The binder covers a largely helical surface of ribosomal protein uL29 from Myxococcia, spanning an acidic stretch near the N-terminus and part of a later helix. It is an antibody Fv, with each chain numbered sequentially from its first residue. Nothing here rests on measurement; all structures and effects are predicted.

Target sequence: MSDVAEANALRERTDEELQSFIKEKQHELFRLRFQHFTGQLENTAKMKAVRREVARAKTLWAERHPSQRARLRAGGGEQGAES

Starting binder: VH: EVQLQESGPSLVKPSQTLSLTCSVTGDSITSGSWSWIRKFPGNKLEYMGYIRTDGSTRYHPSLKSRISITRDTSKNQHYLQLSSVTTEDTATYYCANGRNDYWGEGTLVTVSA VL: DIVLTQSPATLSVTPGDSVSLSCRASQSISSALHWYQQKSHESPRLLIKYASQLESGIPSRFSGSGSGTDFTLSINSVETEDFGMYFCQQSYRTHITFGGGTKLEIK

This is the structural model for those sequences.
Amino acid sequence: MSDVAEANALRERTDEELQSFIKEKQHELFRLRFQHFTGQLENTAKMKAVRREVARAKTLWAERHPSQRARLRAGGGEQGAES
Amino acid sequence: EVQLQESGPSLVKPSQTLSLTCSVTGDSITSGSWSWIRKFPGNKLEYMGYIRTDGSTRYHPSLKSRISITRDTSKNQHYLQLSSVTTEDTATYYCANGRNDYWGEGTLVTVSA
Amino acid sequence: DIVLTQSPATLSVTPGDSVSLSCRASQSISSALHWYQQKSHESPRLLIKYASQLESGIPSRFSGSGSGTDFTLSINSVETEDFGMYFCQQSYRTHITFGGGTKLEIK
Repeated sequence: MSDVAEANALRERTDEELQSFIKEKQHELFRLRFQHFTGQLENTAKMKAVRREVARAKTLWAERHPSQRARLRAGGGEQGAES
Repeated sequence: EVQLQESGPSLVKPSQTLSLTCSVTGDSITSGSWSWIRKFPGNKLEYMGYIRTDGSTRYHPSLKSRISITRDTSKNQHYLQLSSVTTEDTATYYCANGRNDYWGEGTLVTVSA
Repeated sequence: DIVLTQSPATLSVTPGDSVSLSCRASQSISSALHWYQQKSHESPRLLIKYASQLESGIPSRFSGSGSGTDFTLSINSVETEDFGMYFCQQSYRTHITFGGGTKLEIK
């Protein structure tokens, strides 16, 4: 699946779903990083793939909420948006 | 240019299933998501649900037991089925793309004995 | 459910007036609020997405603002073609909802 097709598939998600996706993938990335640090991760390609998924989702969030871009990067995508 | 057109019966009896077709031209229905929205008498809008590019669906919780949104990619059509209708389901039914920037003309469906 | 409350229900104005339409959400929806216009016998038309992003082809006299629970659609110098219904809609959660609408009518 191309990067454009994967980005378009994410556009179907509501904000809440997108926040949950980012949170879940960040958790997965944390687990993979721990496995890599301890020598338990045999194939690091999964880490790169998950990192790309997180980046793609954060880019979509920033496109939807340009005034909140800095908050998303700092806060990990939770309900950090305030007026 | 993407165009959407609703078709189906204008009159349905209570307890029957309402079946509507949305025909899409100018784009493939596999390239995006597609939604159904209805407008009740009194100008109230209800987002009924949508079908995603992977075929999965999301429905309004009050309709979840009665609604089905499906598609036929070979005909470039998507469909609404609403079972066990009552007079409260009388509305103008619209199909739209997932971003809601393209809408069909709408079709009035009256549920009456 | 996220309830969107639009006010006023009806707004009577003279062409050339500037107006503001309100949409209040029952809980924070960040910026996931969209505005639609619907004229008699027409389908809804998307005006503003994500609180403040003007949709392509919509005149610049339309603008949107707000975040969290309080949102405003502004029309600077209303034109005769602007009369009709205006709806807000949230996409924060999968149970997508619309507001009850504001009717903009000629005084």

At the outset, the heavy chain meets the target's Glu12 and Glu17, while the light chain meets Asp15, Glu16, Glu63 and Arg64. The starting binder serves as the current lead until a variant beats it.

## Light-chain 93

Does light-chain R93D improve affinity? No, predicted affinity drops sharply. Arg93, in CDR-L3, packs against the target's Glu16 and forms a salt bridge with it. Aspartate would set one negative charge against another, which probably explains why the variant cannot be placed reliably on the target.

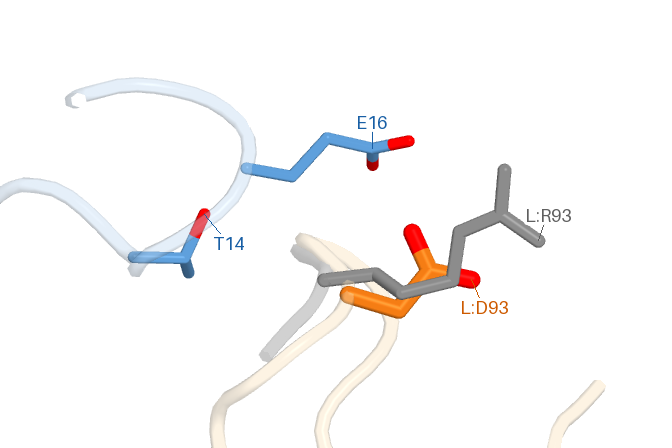
Light-chain R93D laid onto the earlier pose near the target's Thr14 and Glu16, with the old side chain gray, the new one orange and target residues blue. Here and below, any dashes link polar atoms that lie close in one sampled model; a bond that most other predictions lack is treated as absent in the text.

## Light-chain 30

Would light-chain S30I count as affinity-maturing? Yes, it is predicted to mature affinity, and it joins the current lead. Ser30, in CDR-L1, only grazes the target's Asp15, His65 and Gln68. Isoleucine packs against Trp61, His65 and Gln68, so the gain likely comes from covering ring surfaces that serine is too small to reach well.

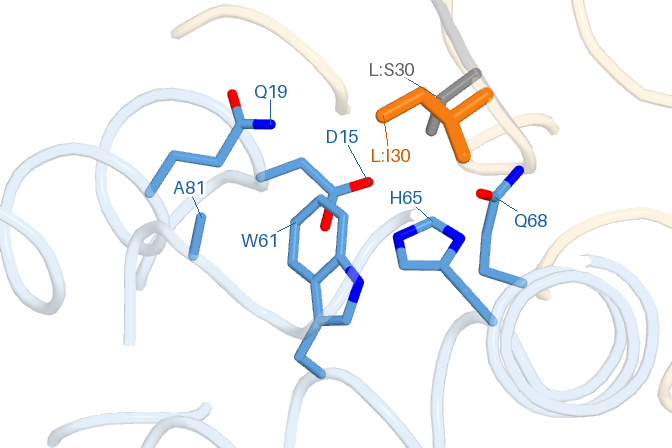
Light-chain S30I, with target residues including Trp61, His65 and Gln68.

## Heavy-chain 58, light-chain 92 and 94

Would heavy-chain R58Y with light-chain Y92H/T94N disrupt binding? Yes, predicted binding is severely disrupted. In the current lead, heavy-chain Arg58 and light-chain Thr94 both engage the target's Glu17, while light-chain Tyr92 contacts Thr14, Asp15, Glu16 and Gln19. The variant has no trustworthy pose, and no single edit can be blamed.

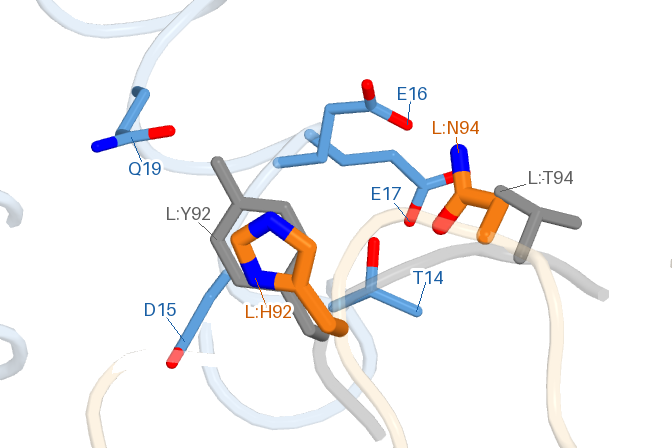
Light-chain Y92H/T94N laid onto the earlier pose, with the target's Thr14 through Glu17 and Gln19.

## Light-chain 50

Is the light-chain Y50S variant a better binder than the current lead? No, it is predicted to be far poorer. Tyr50, in CDR-L2, hydrogen-bonds to the target's Arg64 and packs against Arg64 and His65. Serine keeps a hydroxyl but presumably lacks the reach and broad ring for either job, and no convincing complex emerges.

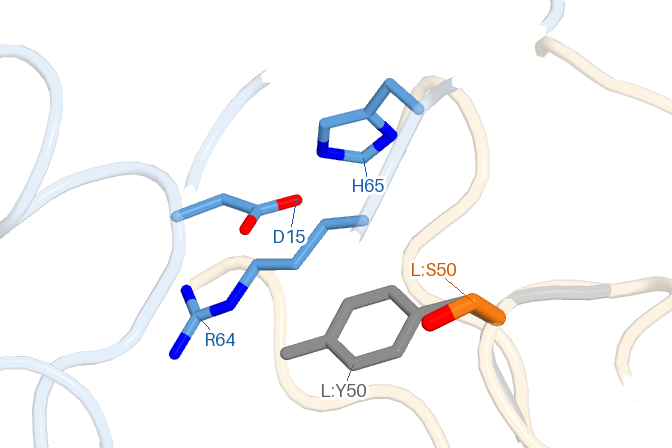
Light-chain Y50S laid onto the earlier pose, with the target's Asp15, Arg64 and His65.

## Heavy-chain 98, light-chain 93

Is it true that heavy-chain G98K with light-chain R93K would impair recognition? Not true; predicted recognition improves, and both edits are carried forward. Heavy-chain Gly98, in CDR-H3, has no stable contact, whereas lysine packs against the target's Glu12 and hydrogen-bonds to its backbone. Light-chain Lys93 preserves the Glu16 salt bridge.

Nearby, heavy-chain Ser33 trades packing for hydrogen bonds to Glu12, and heavy-chain Tyr50 gains one to Glu17, while heavy-chain Arg52 and Thr53 give up some Glu12 contact. An extra positive charge plausibly suits this acidic patch, though this variant cannot separate the two edits.

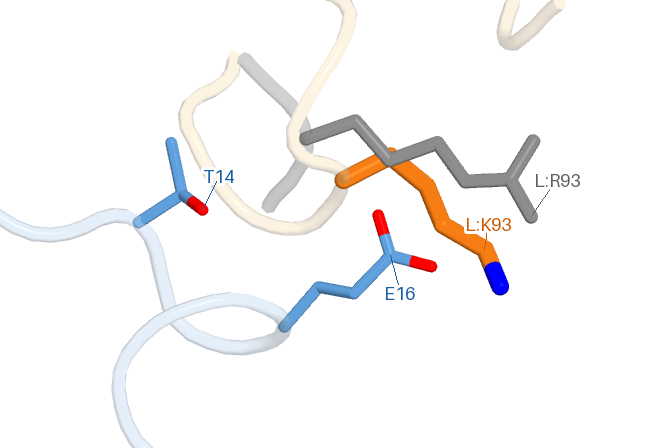
Light-chain R93K, with the target's Thr14 and Glu16.

## Position 50 in both chains

Could heavy-chain Y50G with light-chain Y50N improve affinity? No, modelled affinity drops. Glycine forfeits the heavy-chain hydrogen bond to the target's Glu17. The light-chain asparagine still rests against Arg64 but loses the hydrogen bond to it. Either loss could account for the decline.

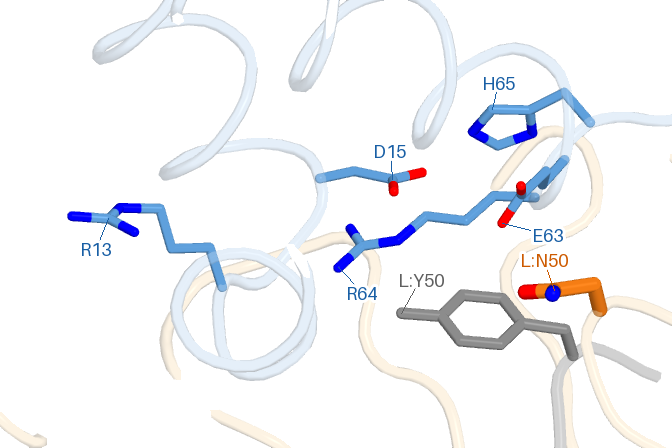
Light-chain Y50N, with target residues including Glu63, Arg64 and His65.

## Heavy-chain 58

Is heavy-chain R58H an affinity-maturing edit? Yes, it raises predicted affinity and enters the current lead. Arg58, in CDR-H2, begins with a salt bridge to the target's Glu17 but by now hardly reaches it. Histidine makes no lasting contact either, so the contacts leave this gain unexplained.

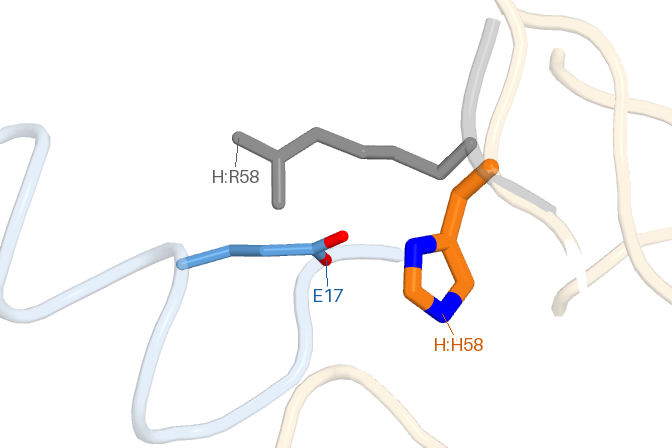
Heavy-chain R58H, with the target's Glu17.

## Heavy-chain 33 and 52, light-chain 94

Would heavy-chain S33D/R52L with light-chain T94A disrupt binding? Yes, binding is expected to weaken. Heavy-chain Asp33 gains a salt bridge to the target's Arg13, but swaps serine's side-chain hydrogen bond to Glu12 for a like-charge encounter. Heavy-chain Leu52 packs against Arg13 and Glu17, where arginine makes only faint contact with Glu17.

Light-chain Ala94 loses threonine's side-chain hydrogen bond to Glu16 and its packing on Glu17, and the neighboring Lys93 loses its salt bridge. Together, the losses seem to outweigh the new contacts.

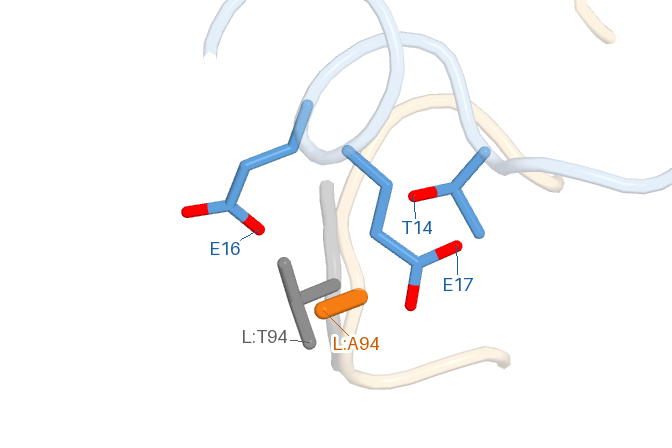
Light-chain T94A, with the target's Thr14, Glu16 and Glu17.

## Light-chain 30 and 31

Does light-chain I30L/S31M make a better binder? No, it is predicted to be on par with the current lead, which stays. Leucine covers the target's Trp61, His65 and Gln68 as isoleucine does. Methionine keeps serine's packing and backbone hydrogen bond with His65, so its extra length apparently adds little.

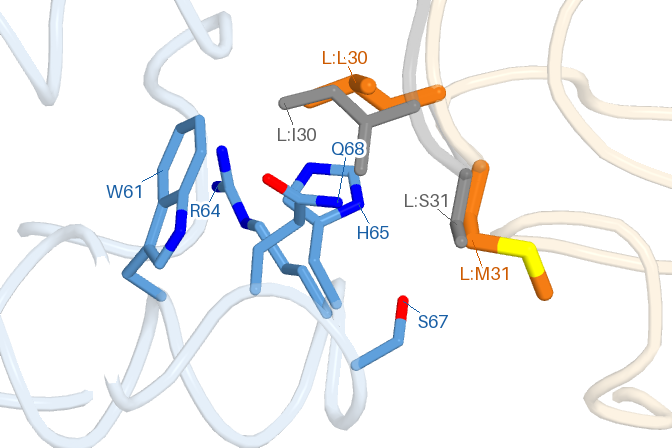
Light-chain I30L/S31M, with target residues including Trp61, His65 and Gln68.

## Heavy-chain 33, light-chain 92

Heavy-chain S33E with light-chain Y92P would impair recognition: true? True, predicted recognition is badly impaired. Heavy-chain Ser33 hydrogen-bonds to the target's Glu12, which glutamate could repel. Light-chain Tyr92 packs on Asp15 and bonds backbone to backbone with Glu16, an arrangement that proline's constrained ring could distort. With no dependable pose, both explanations remain tentative.

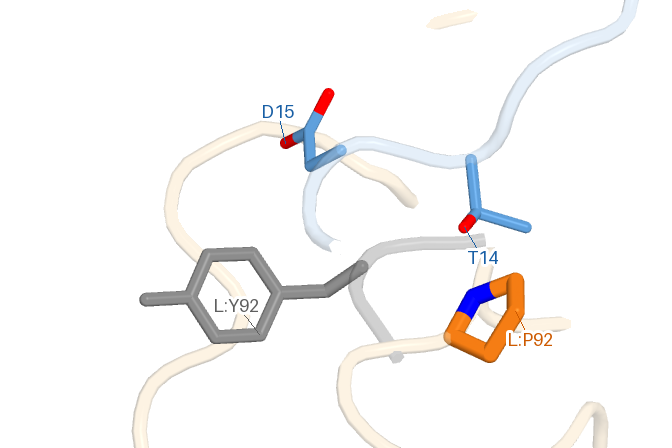
Light-chain Y92P laid onto the earlier pose, with the target's Thr14 and Asp15.

## Light-chain 92

Can light-chain Y92D improve affinity? No, computed affinity falls. Aspartate keeps the backbone bond to the target's Glu16 and adds one to Asp15, but replaces tyrosine's packing on Asp15 with a nearby like charge. Light-chain Lys93 also loses its Glu16 salt bridge. The backbone pairing apparently cannot compensate for an ill-suited side chain.

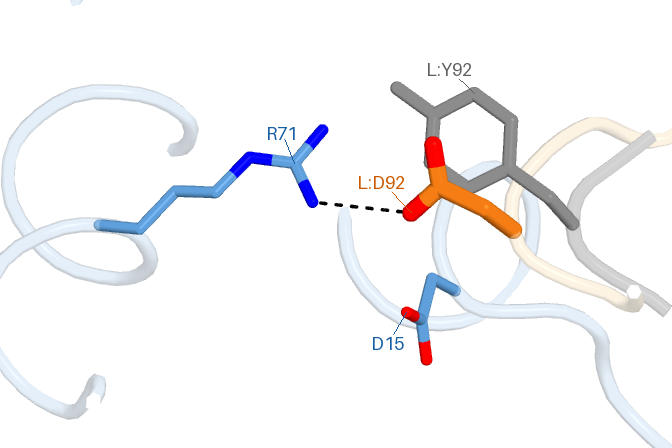
Light-chain Y92D, with the target's Asp15 and Arg71.

## Heavy-chain 32, 52 and 99

Would heavy-chain G32L/R52Q/R99E mature affinity? No, it erodes predicted affinity. Before and after, position 32 only brushes the target's Glu12, and position 52 only brushes Glu17. Arg99, in CDR-H3, packs against Arg11 and Glu12, while glutamate retains just Glu12. Removing two positive charges and adding a negative one may be costly beside so acidic a surface.

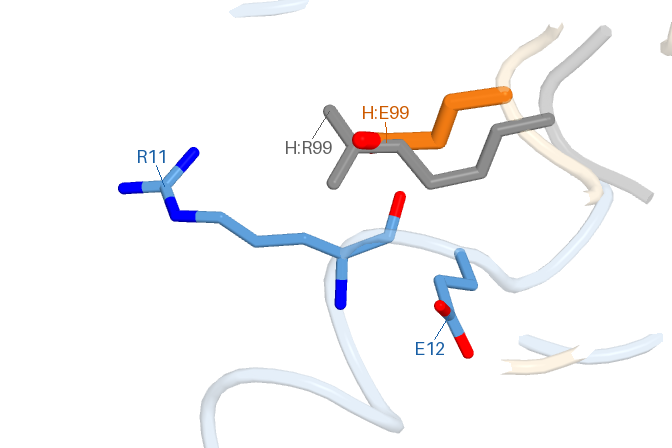
Heavy-chain R99E, with the target's Arg11 and Glu12.

## Heavy-chain 32

Would heavy-chain G32L alone disrupt binding? No, modelled binding looks undisturbed, and the current lead stays. Like glycine, this CDR-H1 leucine scarcely meets the target's Glu12. Heavy-chain Arg52 gains a salt bridge to Glu17, without clear benefit. The previous variant's decline therefore probably comes from R52Q, R99E or both.

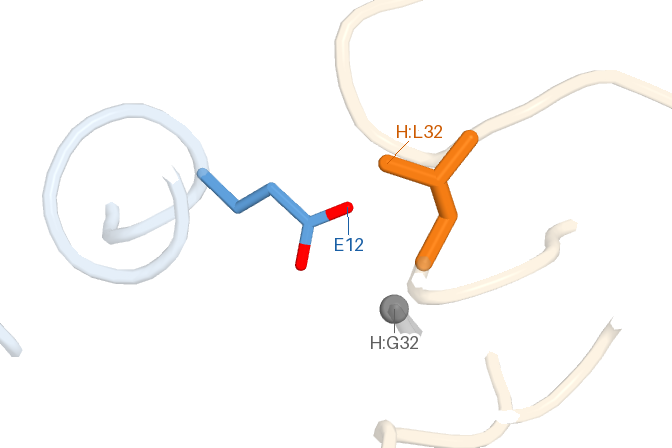
Heavy-chain G32L, with the target's Glu12.

## Light-chain 50 revisited

Is the light-chain Y50I variant the better binder? No, it is predicted to be much poorer. Isoleucine packs against the target's Arg64 but cannot supply tyrosine's hydrogen bond. Light-chain Ser31 also lets go of His65, and heavy-chain Arg99 of Arg11. Taken with the serine and asparagine variants, this suggests that the site favors a long aromatic side chain with a polar tip.

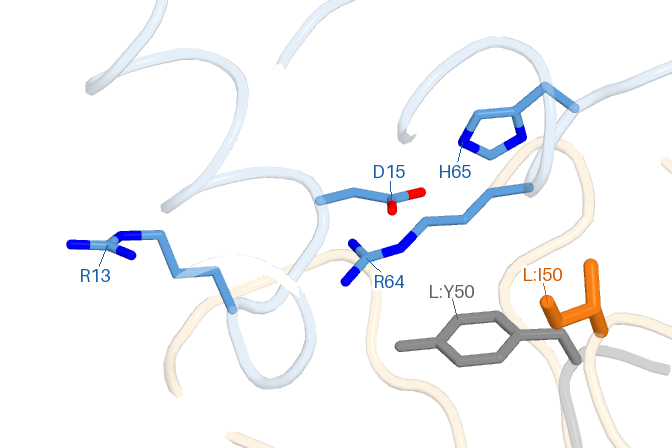
Light-chain Y50I, with target residues including Arg64 and His65.

## Heavy-chain 98

Is it true that heavy-chain K98G would impair recognition? True, predicted recognition suffers greatly. In the current lead, Lys98 packs against the target's Glu12, bonds to its backbone and forms a salt bridge with Glu17. Glycine does none of this, the pose shifts, and heavy-chain Arg99 leaves Arg11 and Glu12. This lone reversal suggests that Lys98 anchors the loop and drives the earlier two-edit gain.

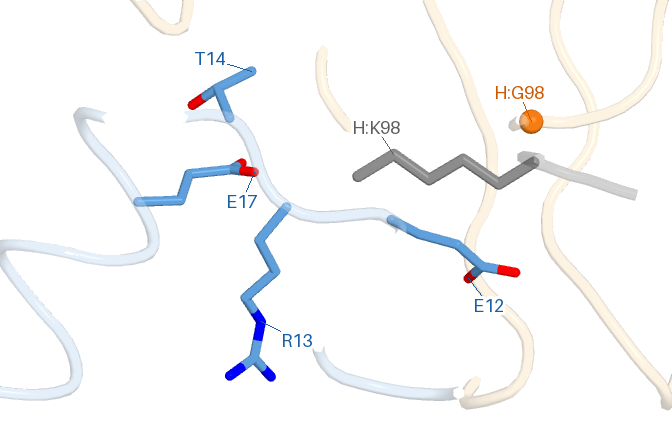
Heavy-chain K98G, with the target's Glu12, Arg13, Thr14 and Glu17.

## Heavy-chain 32 and 53, light-chain 91

Does heavy-chain G32L/T53I with light-chain S91T improve affinity? Yes, predicted affinity improves, and all three edits join the current lead. Heavy-chain Thr53, in CDR-H2, has no persistent contact, whereas isoleucine packs against the target's Met1, Ala5, Asn8 and Ala9. Heavy-chain Leu32 now rests on Asn8, and light-chain Thr91 keeps serine's backbone bond to Asp15.

Elsewhere in the heavy chain, Ser31 gains a backbone bond to Asn8 and Arg52 a salt bridge to Glu17, while Arg99 stops packing on Arg11. Covering the largely nonpolar start of the helix is a plausible source of the gain, but T53I is never tested alone.

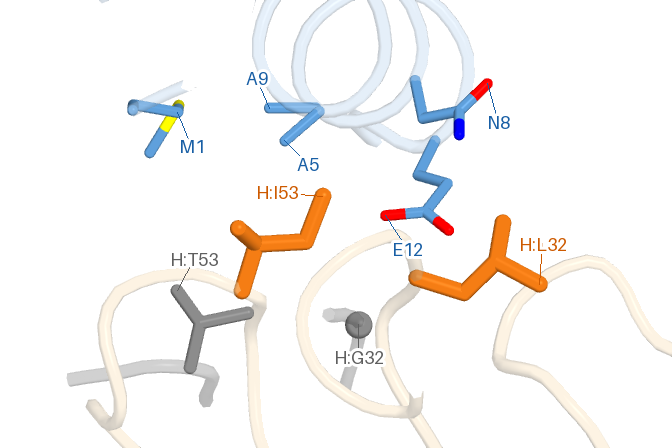
Heavy-chain G32L/T53I, with the target's Met1, Ala5, Asn8, Ala9 and Glu12.

## Heavy-chain 98, light-chain 32 and 93

Would heavy-chain K98G with light-chain A32S/K93S be affinity-maturing? No, predicted affinity erodes steeply. The edits remove both lysines, which form salt bridges to the target's Glu17 and Glu16 respectively, and alter light-chain Ala32, which only skims Asp15 and His65. No credible pose remains. Losing Lys98 may be enough, given its effect alone, so the other edits cannot be judged.

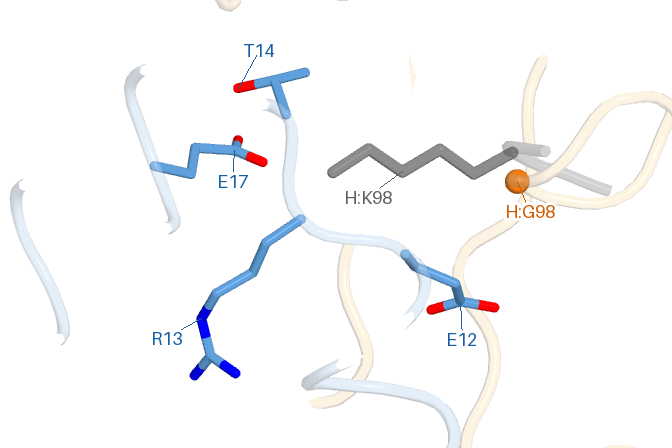
Heavy-chain K98G laid onto the earlier pose, with the target's Glu12, Arg13, Thr14 and Glu17.

## What this target wants

The best design carries heavy-chain G32L/T53I/R58H/G98K and light-chain S30I/S91T/R93K. It is predicted to bind far better than the starting binder, through a confidently modelled interface.

Final binder: VH: EVQLQESGPSLVKPSQTLSLTCSVTGDSITSLSWSWIRKFPGNKLEYMGYIRIDGSTHYHPSLKSRISITRDTSKNQHYLQLSSVTTEDTATYYCANKRNDYWGEGTLVTVSA VL: DIVLTQSPATLSVTPGDSVSLSCRASQSIISALHWYQQKSHESPRLLIKYASQLESGIPSRFSGSGSGTDFTLSINSVETEDFGMYFCQQTYKTHITFGGGTKLEIK

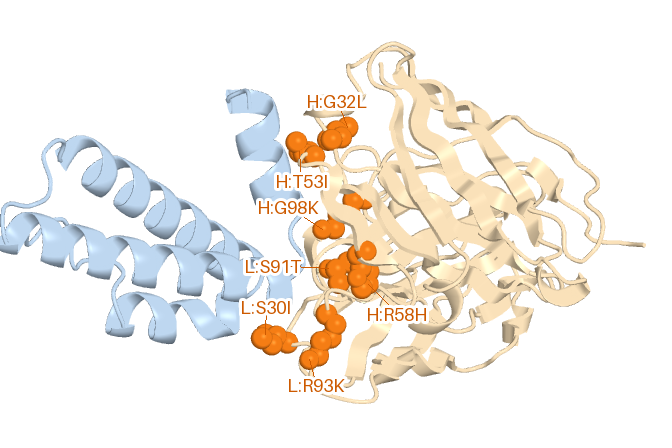
The whole final complex, with the target pale blue, the binder pale orange and side chains that differ from the start as orange spheres.

The predictions favor positive charges and hydrogen-bond donors facing the target's acidic stretch. Heavy-chain Lys98 spans Glu12 and Glu17, supported by heavy-chain Ser33, Tyr50 and Arg52, and a basic residue at light-chain 93 pairs with Glu16. Light-chain 91, 92 and 94 add backbone bonds to Asp15 and Glu16, with tyrosine at 92 also providing packing.

On the flanks, the predictions favor tyrosine at light-chain 50 against the target's Arg64, and isoleucine or leucine at light-chain 30 against Trp61, His65 and Gln68. Less certainly, they favor nonpolar side chains at heavy-chain 32 and 53 against the N-terminal helix.

They argue against stripping the side chain from heavy-chain 98, replacing light-chain Tyr50 with a smaller residue, or placing acids near the acidic stretch. That last warning is clearest at light-chain 92 and 93, and rests only on combined edits at heavy-chain 33 and 99.